# Nanobody edits against a Bacteroidota SnoaL-like protein

The target is a SnoaL-like protein from Bacteroidota.

Target sequence: MKNVTITLLFITQTFSVKSQSVLDSVRRLNSNEFRNDIAIRELIDSFAYYADRTKAQRQAALFVENGTLEIYRSEPDTSKPIVVLKGRKELEEAFKGLEKYNMTFHLNGQNSIKFGDDTTGIVQCLAHHIFFEDGKRILLTEAIRYYDTYTRQNNQWLFVKRKLIIDWEDKRLSTP

Starting nanobody, numbered sequentially: EVQLVESGGGLVQAGGSLRLSCVASGISISFSLLAWYRQPPGNERDWVATILGDFTQYADSVKGRFTVSRDNAKNTLYLQMNSLEPEDTATYYCWDVTFNIWGQGTLVTVSS

The predicted pose of the binder on its target:
């Protein structure tokens, strides 16, 4: 009698707790945070879209005027960046470099955006590059993480800083 | 086999110039993020210069004196070092950051 009653009550309490947690999540997301979360995700995806269309000036304009992009091959808290791009002019000049590839495709994946004293994000991206070398079609894949800081200016979300970590790469022949 | 081989190091007097070369084989550098690092005697490896496409960047200690460049046809990365100082004494390494390959290094010694 007690064991069956306890098990059933535990199951119903577990479902009730889950329903309450979902309701709390919906309440928080029905606020300005929900709209801001969507806008920041659109910002992140716009960066990839402009990269793949070689719209270097528009890609750089996704940053604040003095915004930065840093490139790493190790965790930023234990290493120095290999390159630091500061300001829209340097960013645009670097993003023009994607014109050398015949095609690129930046696929954004898992992300986590946190609102607090700073608005920050962790973003994963699988970047593919197609180019030709000695008549051979080459695929270069890079697994990338971004550690982002965002701000809102004139009702628009912008990158303050992106730390780009190249976790690994793969170069292969690509057959069409 | 993929290799980066540095050359052009040696002994030079302060105020002199050297041009380092990093020749790649088994891989093309034309699409790579490339960098020069140096390791002074008894110290850790320090960043010197980076080239990404047409964009170049230099450590403050070498800015205005060093120039990084590349020749894609020769598959070679260069470091032109002018106005050399004794503090520039180090083993210089090239790094293909995109493919994560280091060269073996070339020693530069700058004497007074």

All structures and changes in binding described here come from computation, not measurement.

## T50->I, L52->F, W95->Q and N100->R

In the binder's CDR2, T50 hydrogen-bonds to the backbone of target I82 and packs against V83, while L52 grazes target I71 and A94. In CDR3, W95 lies against target R73 and I82, and N100 against R73.

The candidate scores far below the starting design and has no reliable pose. Losing the threonine hydroxyl and tryptophan ring could contribute, as could placing arginine beside target R73.

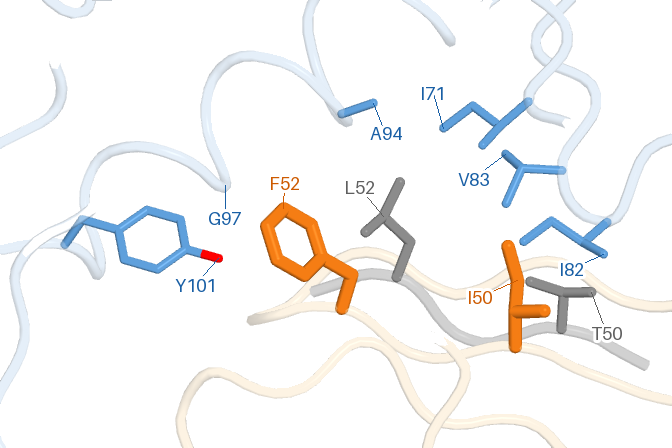
L52->F and T50->I near target I71, I82, V83 and A94, with old side chains gray, new ones orange and target residues blue. In every panel, a dashed line is a polar contact in that particular model; the text goes by what most predictions agree on, which may be fewer bonds.

## F31->L and F99->A

F31 in CDR1 rests on target K100, Y101 and F131; F99 in CDR3 rests on target L140 and K171.

Together, the edits are predicted to impair binding severely, leaving the pose uncertain. The starting design may be unable to spare both rings without other support.

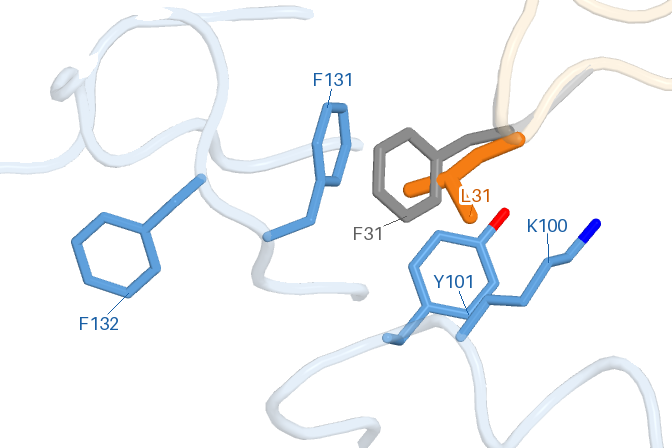
F31->L, overlaid on the earlier pose, near target K100, Y101 and F131.

## G53->F and T98->A

G53 in CDR2 only brushes target K100. T98 in CDR3 makes faint contact with target R73, L140, E142 and E169.

This pair is predicted to improve binding and becomes the working design. F53 covers target G97, L98, K100 and Y101, while A98 packs against target I166 and E169 and hydrogen-bonds through its backbone to R73. Binder S28 and S30 also gain hydrogen bonds, though F99 leaves target L140. The new ring plausibly fills space over the helix, and alanine may let CDR3 sit closer; neither effect is isolated.

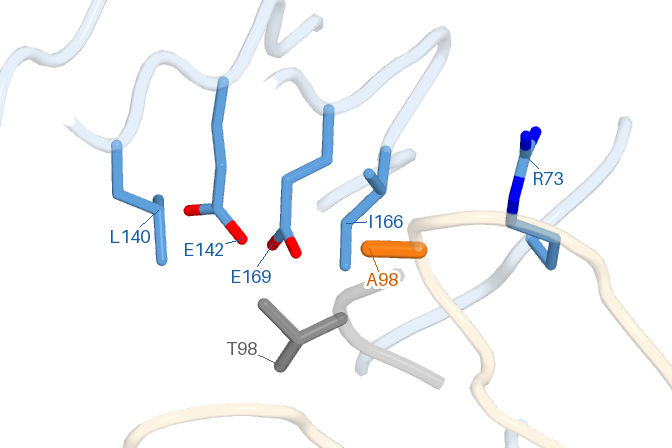
T98->A near target R73, I166 and E169.

## F31->G and F55->N

Binder F31 still contacts target K100, Y101 and F131, and F55 in CDR2 lies against target L85 and E93.

The result falls far below the working design, with no dependable pose. Stripping hydrophobic surface from both loops is a likely cause.

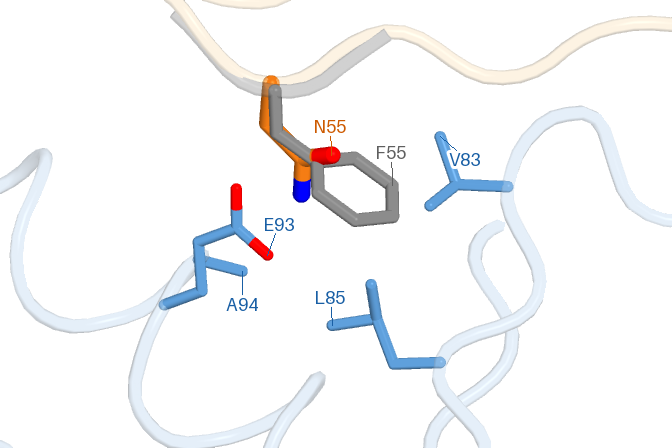
F55->N, overlaid on the earlier pose, near target V83, L85 and E93.

## D54->M and A98->N

D54 in CDR2 forms a salt bridge with target K100. Binder A98 has its backbone bond to target R73 and touches I166 and E169.

Binding is predicted to be impaired. M54 finds no stable partner, and N98 trades alanine's contacts for a hydrogen bond to target E142. Binder L33 and F99 gain packing, but S28 and S30 lose hydrogen bonds. The gains apparently cannot offset these losses and the missing salt bridge.

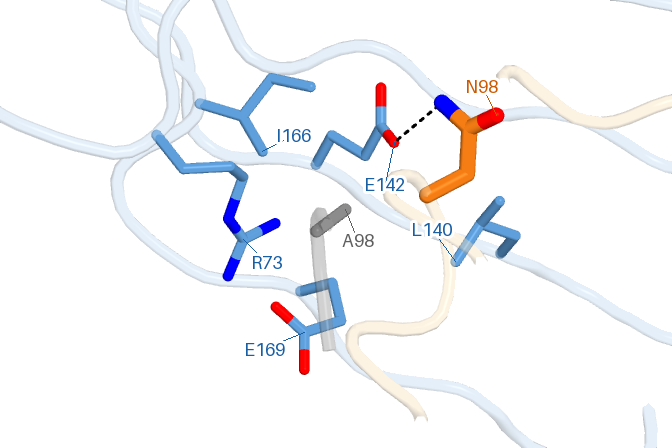
A98->N near target R73, E142, I166 and E169.

## S32->K, T50->N, W95->L and A98->H

S32 in CDR1 hydrogen-bonds to target K171. Binder T50 and W95 both contact target I82, while W95 and A98 meet target R73.

This candidate scores far lower and cannot be placed with confidence. Lysine may repel target K171, and histidine may crowd the space that alanine occupies.

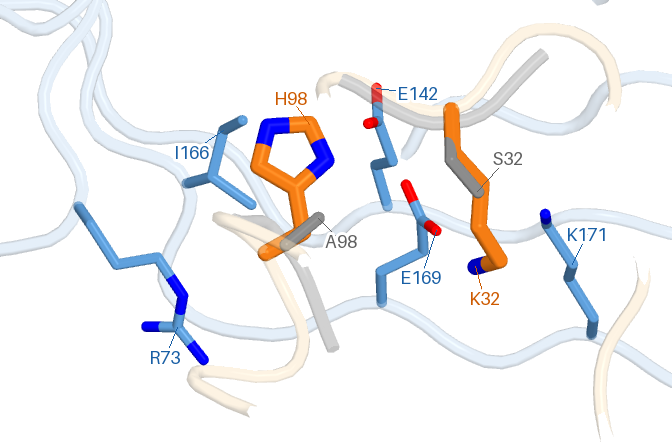
A98->H and S32->K, overlaid on the earlier pose, near target R73, I166, E169 and K171.

## L33->M and N100->Y

L33 in CDR1 sits against target V83, and binder N100 now just skims target R73.

A large impairment of binding is predicted, and no clear pose emerges. These sparse contacts do not explain so large a drop.

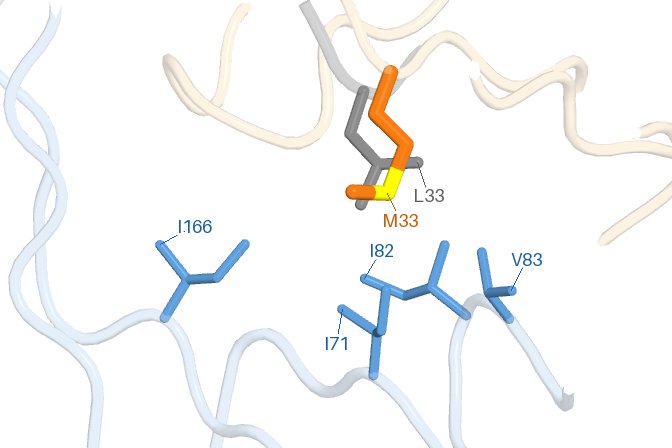
L33->M near target I71, I82 and V83.

## S28->T, S30->E, F31->L and F99->A

In CDR1, S28 and S30 hydrogen-bond to target E133 and, through their backbones, to K171; S30 also touches F131. Binder F31 rests on target K100, Y101 and F131, while F99 now only grazes target E169.

The candidate scores above the working design and replaces it. T28 bonds to target E133 through both side chain and backbone, and E30 forms a salt bridge with target K100. L31 retains the phenylalanine's packing partners and adds a backbone bond to target Y101, while A99 stays peripheral. Binder G26 now bonds to target K171 as S32 lets go, and framework R70 nears the like-charged target K100.

F31->L and F99->A scored poorly on the starting design, so their effect seems to depend on context. Here F99 has little packing to lose, and the new salt bridge may help secure CDR1.

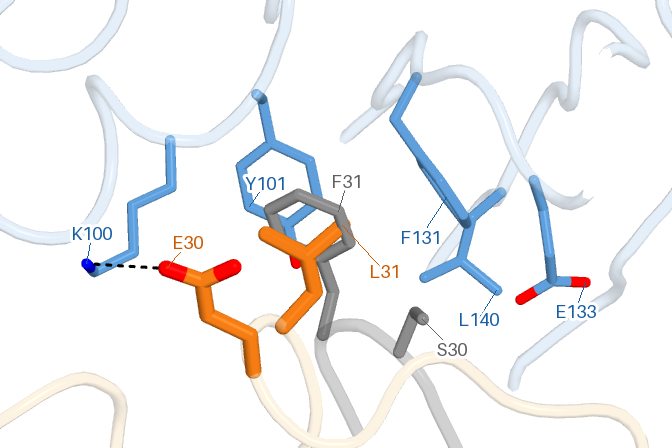
F31->L and S30->E near target K100, Y101, F131 and E133.

## I27->Q, L52->P, F53->Y and F55->M

I27 in CDR1 brushes target E133 and K171, and binder L52 brushes target I71 and A94. Binder F53 covers target G97, L98, K100 and Y101, and F55 now contacts target V83, L85 and E90.

The set is predicted to impair binding greatly and yields no trustworthy pose. Proline may distort CDR2 just as both of its packing rings are altered.

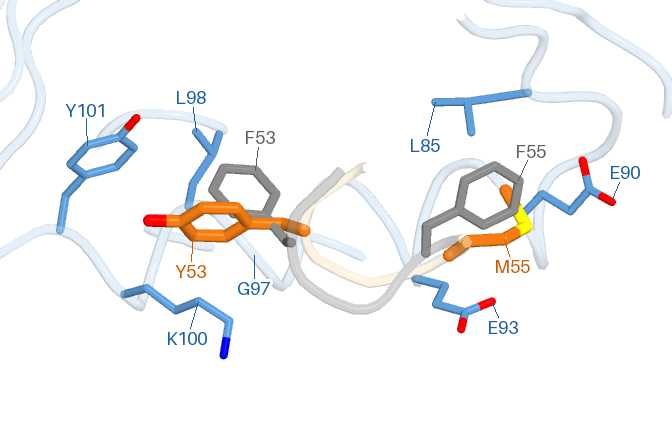
F55->M and F53->Y, overlaid on the earlier pose, near target L85, E90, G97 and Y101.

## L52->V and V97->Q

Binder L52 has only marginal contacts. V97 in CDR3 packs against target R73 and I82, with a backbone bond to R73.

Scoring far below the working design, the candidate lacks a settled pose. Glutamine may be too long and polar for valine's place, although L52 could also matter by supporting its own loop.

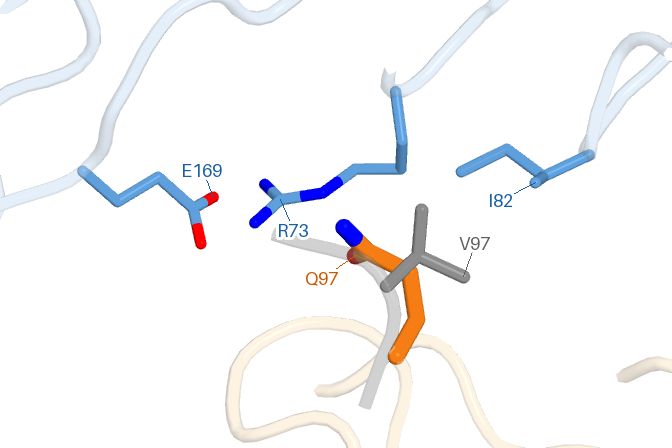
V97->Q near target R73, I82 and E169.

## D54->K and Q57->V

Binder D54 pairs with target K100. Q57 in CDR2 lies against target V84 and hydrogen-bonds to its backbone.

These edits are predicted to impair binding sharply, and the pose is unresolved. The charge reversal probably turns attraction into repulsion, and valine's side chain cannot hydrogen-bond to the target strand.

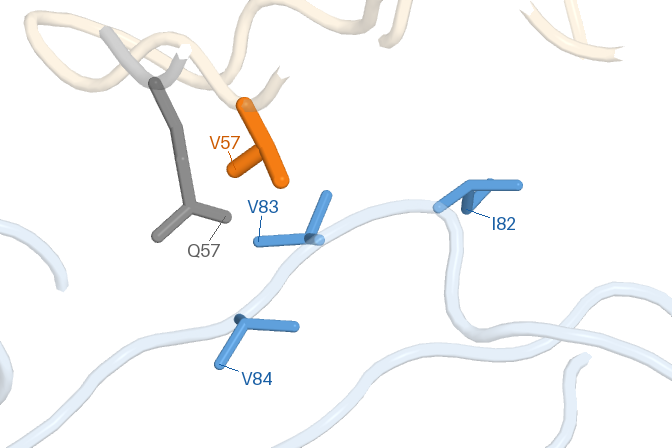
Q57->V near target I82, V83 and V84.

## G26->D, T28->R, L33->K and F53->L

In CDR1, the G26 backbone bonds to target K171, T28 bonds to target E133, and L33 touches target V83. Binder F53 lies over the helix around target G97.

The candidate scores much lower, without a credible pose. Lysine would put a charge against a hydrophobic strand, and leucine may cover the helix less fully than a ring.

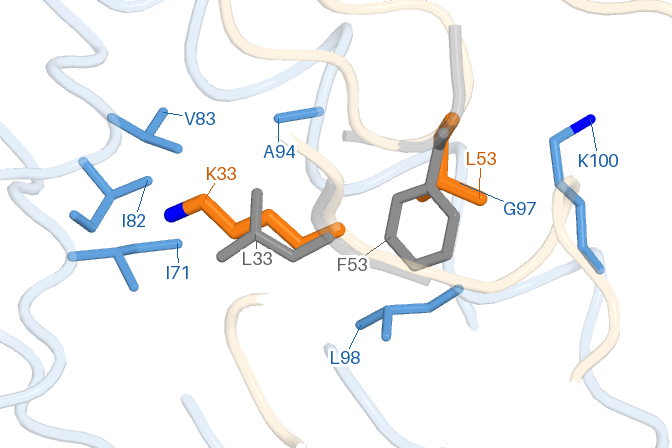
F53->L and L33->K, overlaid on the earlier pose, near target V83, G97, L98 and K100.

## G26->H, E30->Y, T50->F and F53->S

Binder G26 bonds to target K171, E30 pairs with target K100, T50 bonds to the backbone of target I82, and F53 packs around target G97.

Predicted binding is heavily impaired, and the placement is unreliable. A salt bridge, a hydrogen-bonding hydroxyl and a packing ring are removed together, and any of these losses could matter.

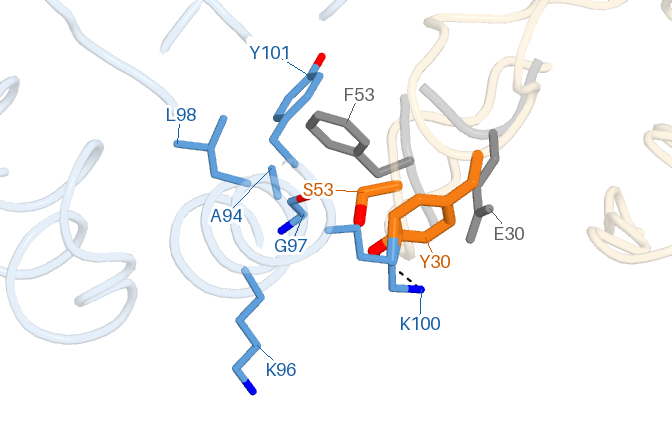
F53->S and E30->Y near target G97, L98, K100 and Y101.

## D54->L and F55->Y

Binder D54 supplies a salt bridge to target K100, and F55 rests on target V83, L85 and E90.

The pair scores far below the working design. Y55 keeps the ring's contacts and adds a hydrogen bond to the backbone of target V84. L54, however, makes no lasting contact, and binder F53 loses its packing on target K100. The missing aspartate is the likelier cause, consistent with the methionine and lysine candidates, though position 54 never changes alone.

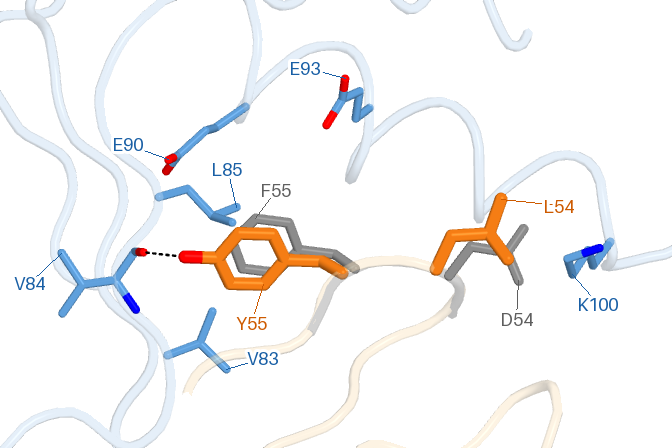
F55->Y and D54->L near target V83, V84, L85 and K100.

## L33->E and A98->Y

Binder L33 touches target V83, while A98 sits against target I166 and E169 and bonds to R73.

This combination is predicted to impair binding substantially, with no convincing pose. Glutamate likely suits the hydrophobic strand poorly, and tyrosine may be too bulky at position 98.

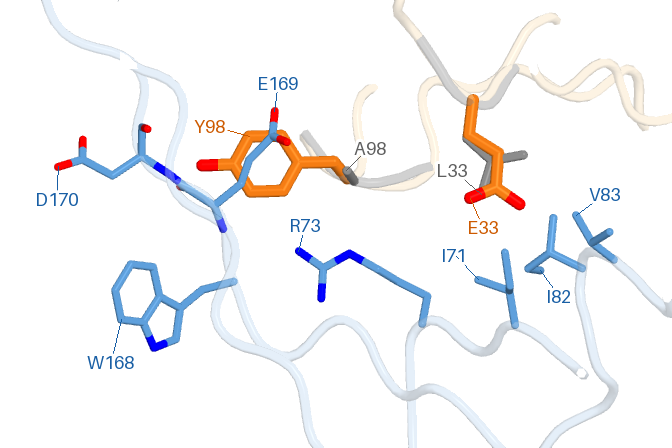
A98->Y and L33->E, overlaid on the earlier pose, near target R73, V83 and E169.

## The final design and what the target favors

The best design carries S28->T, S30->E, F31->L, G53->F, T98->A and F99->A. It scores far above the starting design, and its interface is predicted with confidence.

Final sequence: EVQLVESGGGLVQAGGSLRLSCVASGITIELSLLAWYRQPPGNERDWVATILFDFTQYADSVKGRFTVSRDNAKNTLYLQMNSLEPEDTATYYCWDVAANIWGQGTLVTVSS

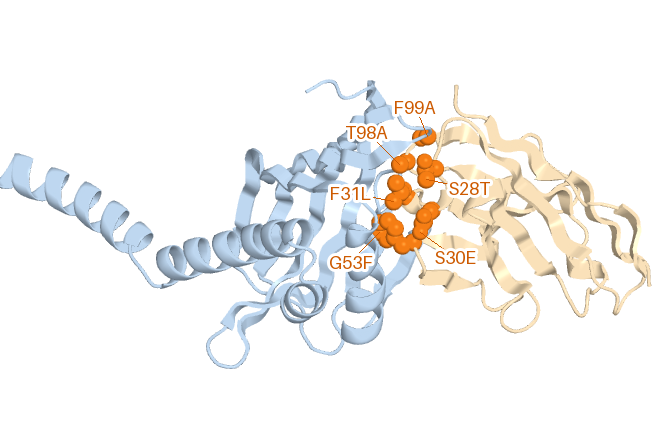
The final complex, with the target pale blue, the binder pale orange and the changed side chains as orange spheres.

The predictions favor acidic binder residues, E30 and D54, beside target K100, with hydrophobic L31 and F53 covering the surface around target Y101. Along the target's I82–L85 strand, they favor nonpolar packing from binder L33, F55, W95 and V97, plus hydrogen bonds from T50 and Q57 to the target backbone. Binder G26 and T28 hold target K171 and E133, respectively, and a small A98 fits near target R73, I166 and E169. Binder position 99 needs no ring in this setting.

The predictions disfavor removing the charge at binder position 54, adding charge at 33, enlarging 98, or shrinking 31, 53 or 55 drastically. Because every candidate combines edits, these preferences for individual positions remain inferences.